User: Which surface of this ArsR family transcriptional regulator does the 72-residue minibinder cover?

Target sequence: MTIQPTESIAARDLRLLRDLYRALADPTRLRVCAILGESGPLSVNELSSRVGLSQPLMSWHLRILRTAGLIETRPHGREKLCALRPSAFEALAAAQRRLVAGDLRVAAAAGLDSGGLLGVR

Starting binder: SYEVGRIFSEGAELVDIATTDPERSVKLAKSLLRRAEKAVEEAKGGSGFEKKIANLALALMRGLHATVMKNS

Predicted starting complex, target first:
């Protein structure tokens, strides 16, 4: 029933961890994150060149990272630059610390394992 | 690196099974922690990029391991 409107903090944190781990579970995406962390914002063309991938395949990886909230795009003139969102890595670390302080069984009992739910924030 | 990417992939799996298969969760958490520790050791000769990614993996797997052991 859709009347249960809010996800517990523990359930939201577990879903966040799972989503971020899946987005980082690829050596190409890890390398992209590291390059952006060292170089600052770069275009798809520049990332493709540095990683040695076609632009369509790079765009696919970048979409996964963007959907997970790990990067954002910024317009710069007529191009779009990809940049890390440092706050996403901070959120990952914070979610993990909260789960260590809490109980995974309590989070699972709140329904986290059965699907995603909208959070209050 | 392939191994760090695989560690993250198996970390996501651990989150998925943590409450439904506790015996497997304990085994996986121990394995991931050991592999993350090894990845950090192996990255000491690598680039700054490789070191940062391995250290992130280790921090995350330490947290998952602690959480799983607390609940086992």
């Amino acid at each position: 029933m859709t009347i249960q409107p809010t996800e517990s903090i523990a359930a939201r944190d577990l879903r966040l961890l799972r989503d971020l781990y899946r987005a980082l579970a690829d050596p190409t995406r890890l390398r992209v994150c590291a390059i952006l962390g060292e170089s600052g914002p770069l275009s798809v063309n520049e990332l493709s060149s540095r990683v040695g991938l076609s632009q369509p395949l790079m765009s696919w990886h970048l979409r996964i990272l963007r959907t997970a909230g790990l990067i954002e795009t910024r317009p710069h003139g007529r191009e779009k630059l990809c940049a890390l969102r440092p706050s996403a890595f901070e959120a990952l670390a914070a979610a993990q610390r909260r789960l260590v302080a809490g109980d995974l069984r309590v989070a699972a009992a709140a329904g986290l394992d059965s699907g995603g739910l909208l959070g209050v924030r | 690196s392939y191994e760090v990417g695989r560690i993250f992939s198996e970390g996501a799996e651990l989150v998925d099974i943590a409450t439904t298969d506790p015996e497997r969760s304990v085994k996986l958490a121990k394995s991931l922690l050991r592999r993350a520790e090894k990845a950090v050791e192996e990255a000491k000769g690598g680039s700054g990029f490789e070191k940062k990614i391995a250290n992130l993996a280790l921090a995350l797997m330490r947290g998952l391991h602690a959480t799983v052991m607390k609940n086992s």

Model: It covers a mostly helical surface, where the target's nonpolar Leu24, Ala25, Pro27, Leu30 and Ala34 lie alongside Tyr21, Arg18 and Arg22. The site continues across target Phe89, Leu92 and Gln96 to Leu104. The binder meets it with its first and third helices. Everything said here about binding, structures and outcomes alike, comes from computed predictions rather than measurements.

User: Call the best design so far the parent, and compare each mutant with it. What does Phe8Asp do in the binder's first helix?

Model: Phe8Asp ranks lower, so the starting design remains the parent. The phenylalanine ring rests against target Tyr21, Leu24, Ala25 and Leu30. The mutant cannot be placed reliably on the target, so its contacts are unknown. A reasonable inference is that a short, charged side chain covers this nonpolar patch poorly and is costly to remove from water.

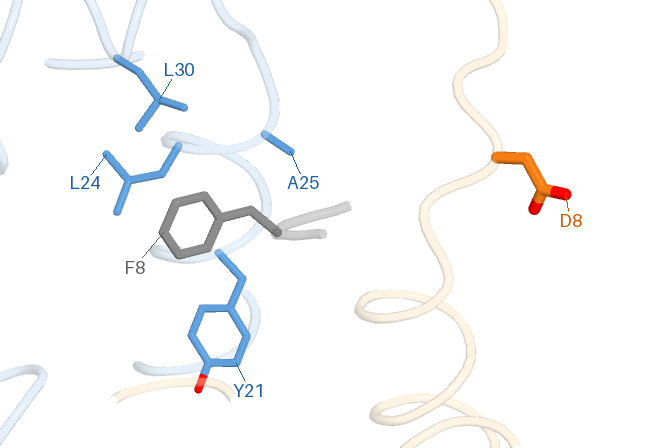
Phe8Asp is laid onto the parent's pose, with the old side chain gray, the new one orange, and target Tyr21, Leu24, Ala25 and Leu30 blue. Only one of the repeated predictions is pictured each time, with dashes for its possible hydrogen bonds; a bond that most other predictions lack is treated as absent in the text.

User: What about Phe49Glu, in the third helix?

Model: With Phe49Glu the modelled interface improves greatly, and this mutant becomes the parent. Phenylalanine lies against target Ala34. Glutamate keeps that contact and adds a salt bridge to target Arg31. Elsewhere, binder Ile53 now reaches target Ala34, and binder Thr67 meets target Leu99. The gain could come from the charge pair, from removing a bulky ring so that the helix settles differently, or from both. This mutant alone cannot separate them.

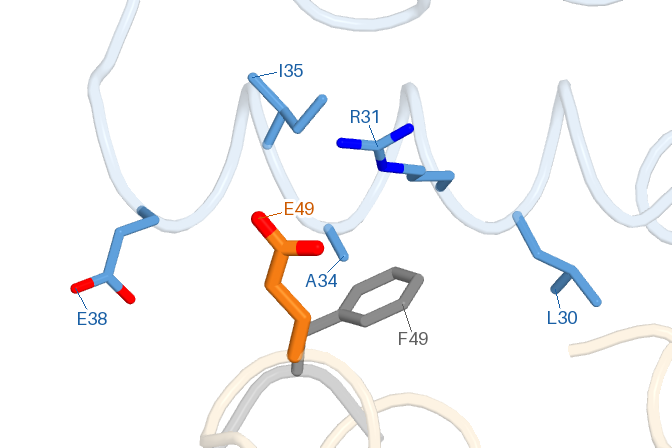
Phe49Glu is shown with target Leu30, Arg31, Ala34, Ile35 and Glu38.

User: How does Phe8Ile fare?

Model: Phe8Ile ranks far lower and is dropped. Isoleucine touches target Tyr21, Leu24, Ala25 and Leu30, just as phenylalanine does. Binder Ala12 loses its contact with target Arg22, while binder Leu60 gains a backbone hydrogen bond with target Tyr21. Those changes hardly explain so large a fall. Perhaps isoleucine, which branches close to the backbone, reaches the same neighbours without fitting them as a flat ring does.

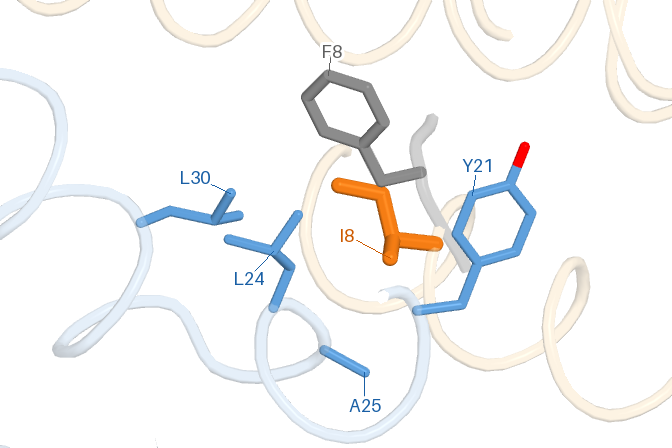
Phe8Ile is shown with target Tyr21, Leu24, Ala25 and Leu30.

User: And Ala12Val, one turn along that helix?

Model: Ala12Val leaves the ranking about the same, so the parent keeps alanine. Alanine contacts target Arg22, and the larger valine also reaches target Arg18 and Tyr21. Binder Lys52 comes against target Glu38, but binder Asp16 loses its salt bridge to target Arg22. The added packing and the lost charge pair may offset each other.

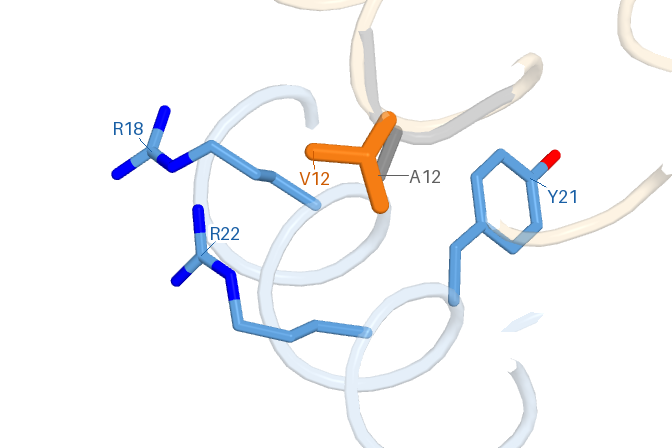
Ala12Val appears beside target Arg18, Tyr21 and Arg22.

User: What happens with Ser1Leu, at the binder's amino terminus?

Model: The modelled interface deteriorates sharply with Ser1Leu, and serine stays. Sitting in the loop ahead of the first helix, serine only grazes target Pro27 and Leu30, whereas leucine lies against target Arg31. That arginine is the partner of binder Glu49, so a greasy neighbour might disturb its surroundings. No loss of the salt bridge is seen, however, and the size of the drop remains unexplained.

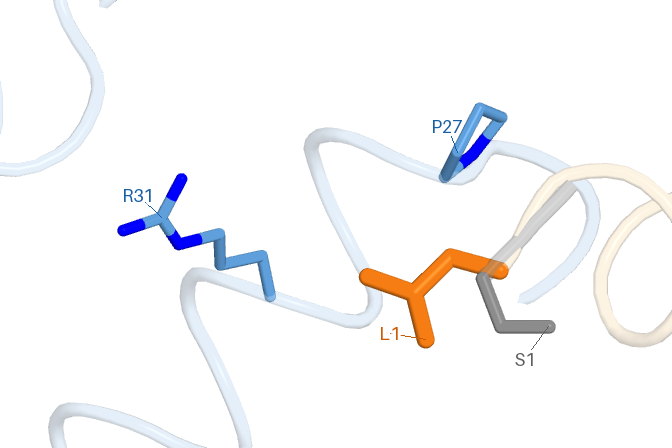
Ser1Leu is drawn with target Pro27 and Arg31.

User: How does Phe8Met compare with the parent?

Model: Phe8Met ranks lower, so phenylalanine is retained. Methionine preserves the ring's contacts with target Tyr21, Leu24 and Ala25 but loses Leu30. It is nonpolar, yet slimmer and more flexible, and probably covers the patch less completely. Taken with aspartate and isoleucine, it suggests that this position depends on shape as well as hydrophobicity.

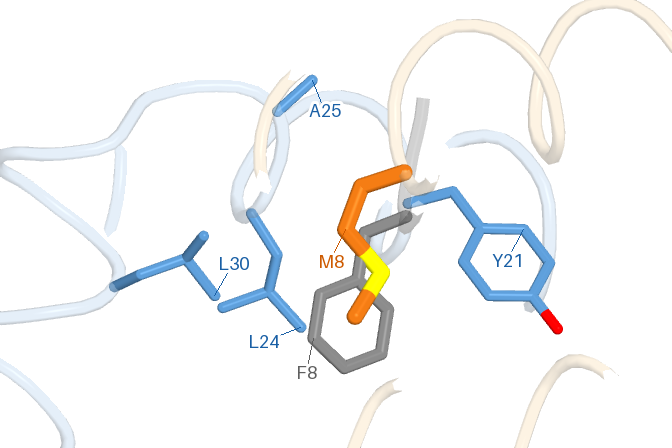
Phe8Met appears with target Tyr21, Leu24, Ala25 and Leu30.

User: What does Thr67Ile do, late in the third helix?

Model: Thr67Ile improves the modelled interface and is carried forward alongside Glu49. Threonine contacts target Leu99, while isoleucine also lies against target Gln96 and Val100. Both side chains branch near the backbone, but isoleucine has an ethyl group in place of the hydroxyl. That extra hydrocarbon plausibly suits a surface made of leucine, valine and the nonpolar stem of glutamine.

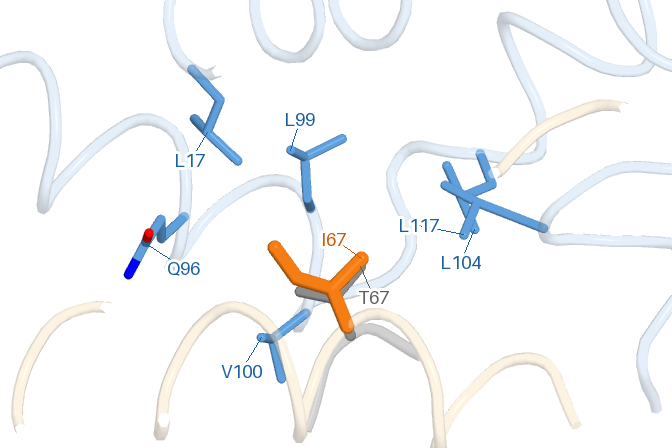
Thr67Ile is shown among target Leu17, Gln96, Leu99, Val100, Leu104 and Leu117.

User: And Ile67Leu at that same position?

Model: Ile67Leu ranks lower than the new parent, which keeps isoleucine. Leucine holds on to target Leu99 but gives up Gln96 and Val100, leaving the same contact that threonine makes. Since leucine and isoleucine are isomers, the likely difference is where the branch sits, and therefore where the nonpolar bulk points.

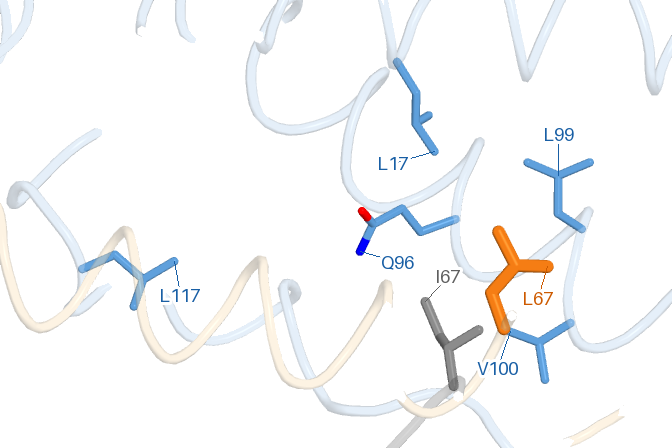
Ile67Leu is drawn with target Leu17, Gln96, Leu99, Val100 and Leu117.

User: What about the opposite exchange, Leu56Ile, in the middle of that helix?

Model: Under Leu56Ile the modelled interface deteriorates, so the substitution is discarded. Leucine sits against target Phe89, which isoleucine only brushes. Leucine branches farther from the backbone, which may put its methyl groups within better reach of the ring. Which isomer is favored evidently depends on the local geometry.

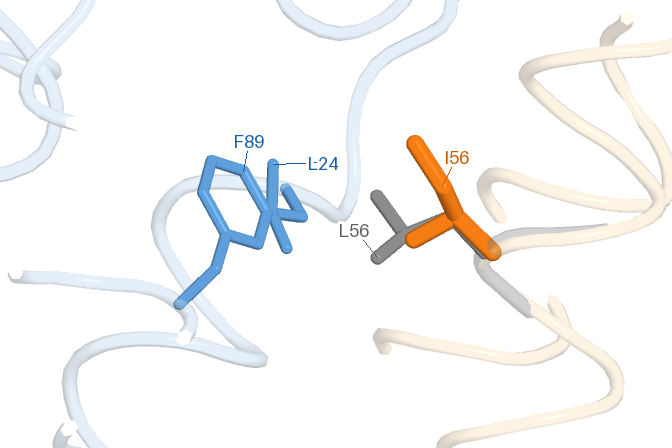
Leu56Ile appears beside target Leu24 and Phe89.

User: How does Ala12Val behave now that the parent carries Ile67?

Model: Ala12Val again ranks about level and is not adopted. As before, valine extends alanine's contact with target Arg22 to Arg18 and Tyr21, and the salt bridge from binder Asp16 to target Arg22 disappears. This time binder Lys52 gains a contact with target Ala34. The same local trade appears in both backgrounds, with no net predicted benefit.

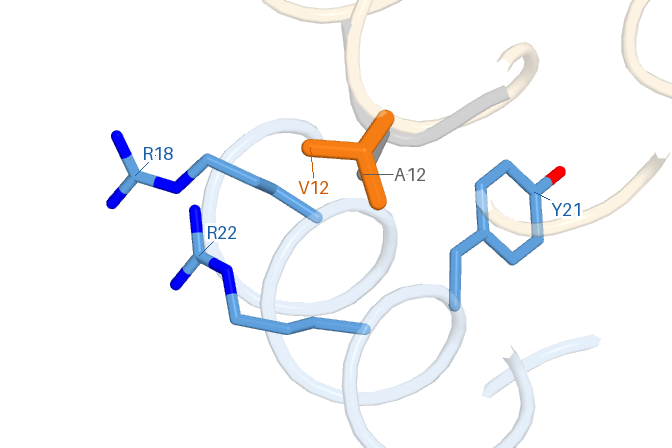
Ala12Val is shown with target Arg18, Tyr21 and Arg22.

User: What is the effect of Leu60Ala, in the third helix?

Model: The ranking hardly moves with Leu60Ala, and leucine stays. Leucine contacts target Tyr21 and Leu92 and makes a backbone hydrogen bond with target Gln96. Alanine retains only the Tyr21 contact. The contacts do not explain why this loss is tolerated, but it cautions against assuming that a well-connected residue is essential.

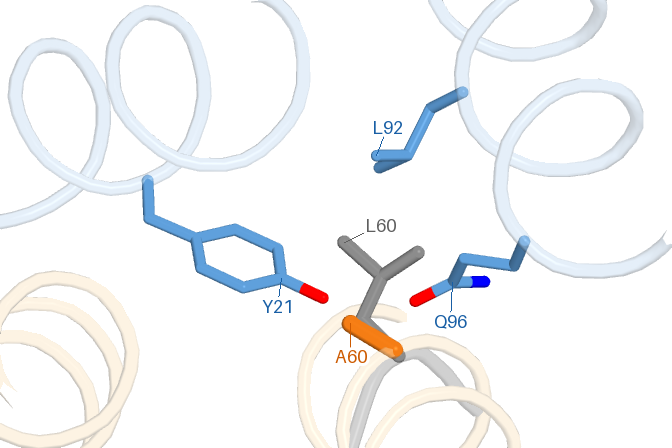
Leu60Ala is drawn with target Tyr21, Leu92 and Gln96.

User: And Asn71His, near the binder's carboxyl terminus?

Model: Asn71His makes no appreciable difference to the ranking and is left out. Asparagine skims target Leu104. Histidine rests against it more fully and forms a hydrogen bond to the backbone of target Leu99. Helix ends often fray, and exposed hydrogen bonds compete with water, which may be why these additions count for little.

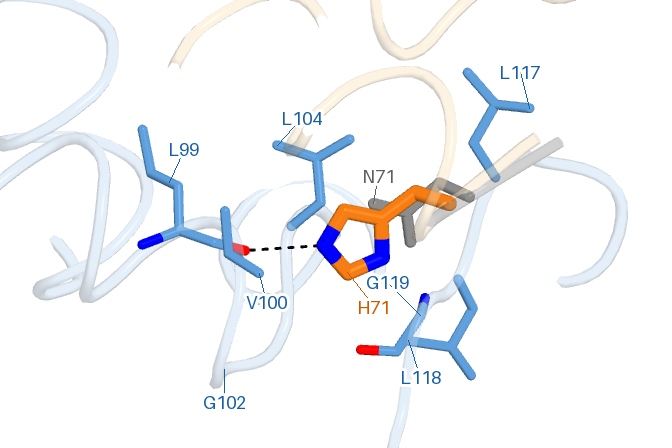
Asn71His appears with nearby target residues, including Leu99, Val100, Gly102 and Leu104.

User: Returning to binder position 49, what does Glu49Val do?

Model: Glu49Val ranks on a par with the parent, so glutamate remains. Valine loses the salt bridge to target Arg31 but keeps the Ala34 contact, adds target Ile35 and makes a backbone hydrogen bond with target Glu38. Binder Ile53 also comes against target Arg31. The salt bridge therefore looks replaceable, and the earlier gain may owe more to removing phenylalanine.

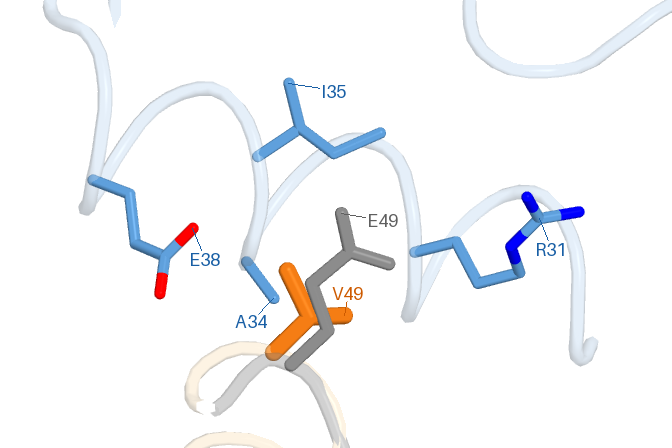
Glu49Val is shown with target Arg31, Ala34, Ile35 and Glu38.

User: How about Asp16Asn, in the first helix?

Model: With Asp16Asn the ranking holds about steady, and the parent is unchanged. Aspartate lies against target Arg18 and forms salt bridges with both Arg18 and Arg22. Asparagine, similar in size but neutral, makes only glancing contact with either. These charge pairs seem to add little net predicted affinity, possibly because water solvates the separate charges nearly as well.

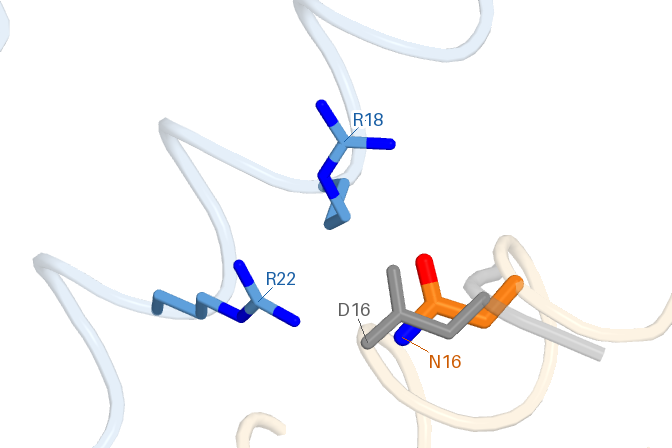
Asp16Asn appears beside target Arg18 and Arg22.

User: What does Glu49Gln give?

Model: Glu49Gln ranks much like the parent and does not replace it. Glutamine keeps the contact with target Ala34 and exchanges the Arg31 salt bridge for a hydrogen bond to target Glu38. Charged glutamate, polar glutamine and nonpolar valine thus fare alike. The simplest inference is that this position accepts varied chemistry but accommodates a bulky ring poorly.

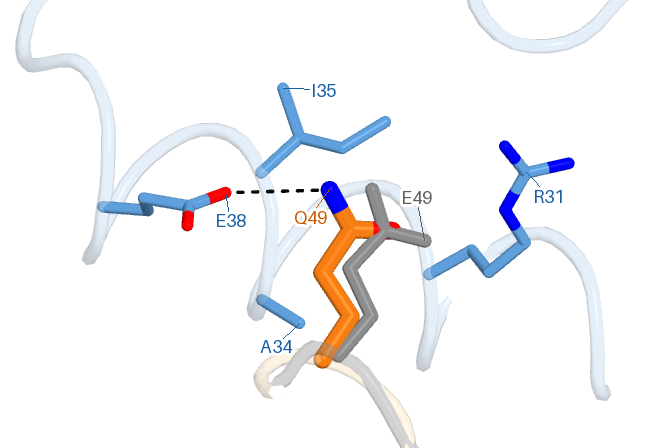
Glu49Gln is drawn with target Arg31, Ala34, Ile35 and Glu38.

User: And Pro22Ser, in the binder's second helix?

Model: Pro22Ser leaves the ranking essentially unchanged, so proline stays. Neither residue keeps up any consistent contact with the target. Serine allows the backbone more freedom than proline, but here that has no evident effect on the modelled interface.

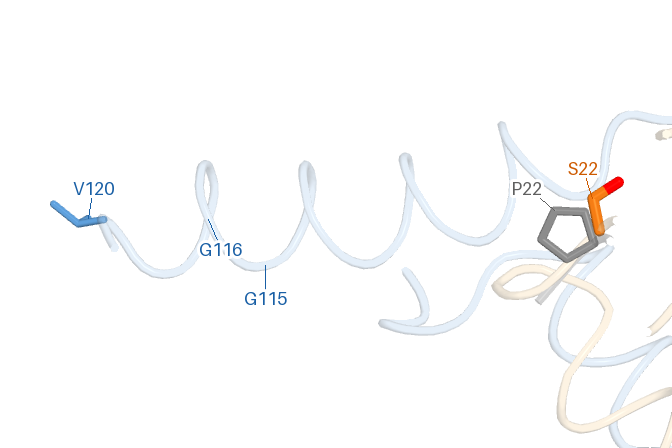
Pro22Ser is shown with target Gly115, Gly116 and Val120.

User: Which design ranks highest overall?

Model: The one carrying Phe49Glu and Thr67Ile. It ranks far higher than the start, and its interface is predicted with confidence.

Its sequence is: SYEVGRIFSEGAELVDIATTDPERSVKLAKSLLRRAEKAVEEAKGGSGEEKKIANLALALMRGLHAIVMKNS

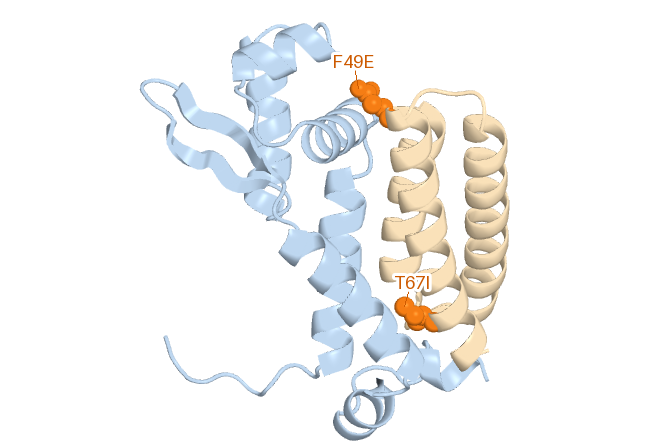
The whole complex is shown with the target pale blue, the binder pale orange, and the side chains from Phe49Glu and Thr67Ile as orange spheres.

User: What does this target want from a binder?

Model: The predictions favor nonpolar side chains of particular shapes: phenylalanine at binder position 8 against target Tyr21, Leu24, Ala25 and Leu30; leucine at 56 against target Phe89; and isoleucine at 67 against target Gln96, Leu99 and Val100. Binder Tyr2, Val4, Val15, Ile53 and Leu64 add further packing, although no mutant tests them.

At binder position 49, facing target Arg31 and Ala34, the predictions favor glutamate over phenylalanine, with glutamine and valine serving about as well. They are largely indifferent to the individual substitutions at binder positions 12, 16, 22, 60 and 71, even where salt bridges or hydrogen bonds come and go. They favor avoiding a bulky ring at 49, leucine at 1, and aspartate, isoleucine or methionine at 8, along with isoleucine at 56 and leucine or threonine at 67.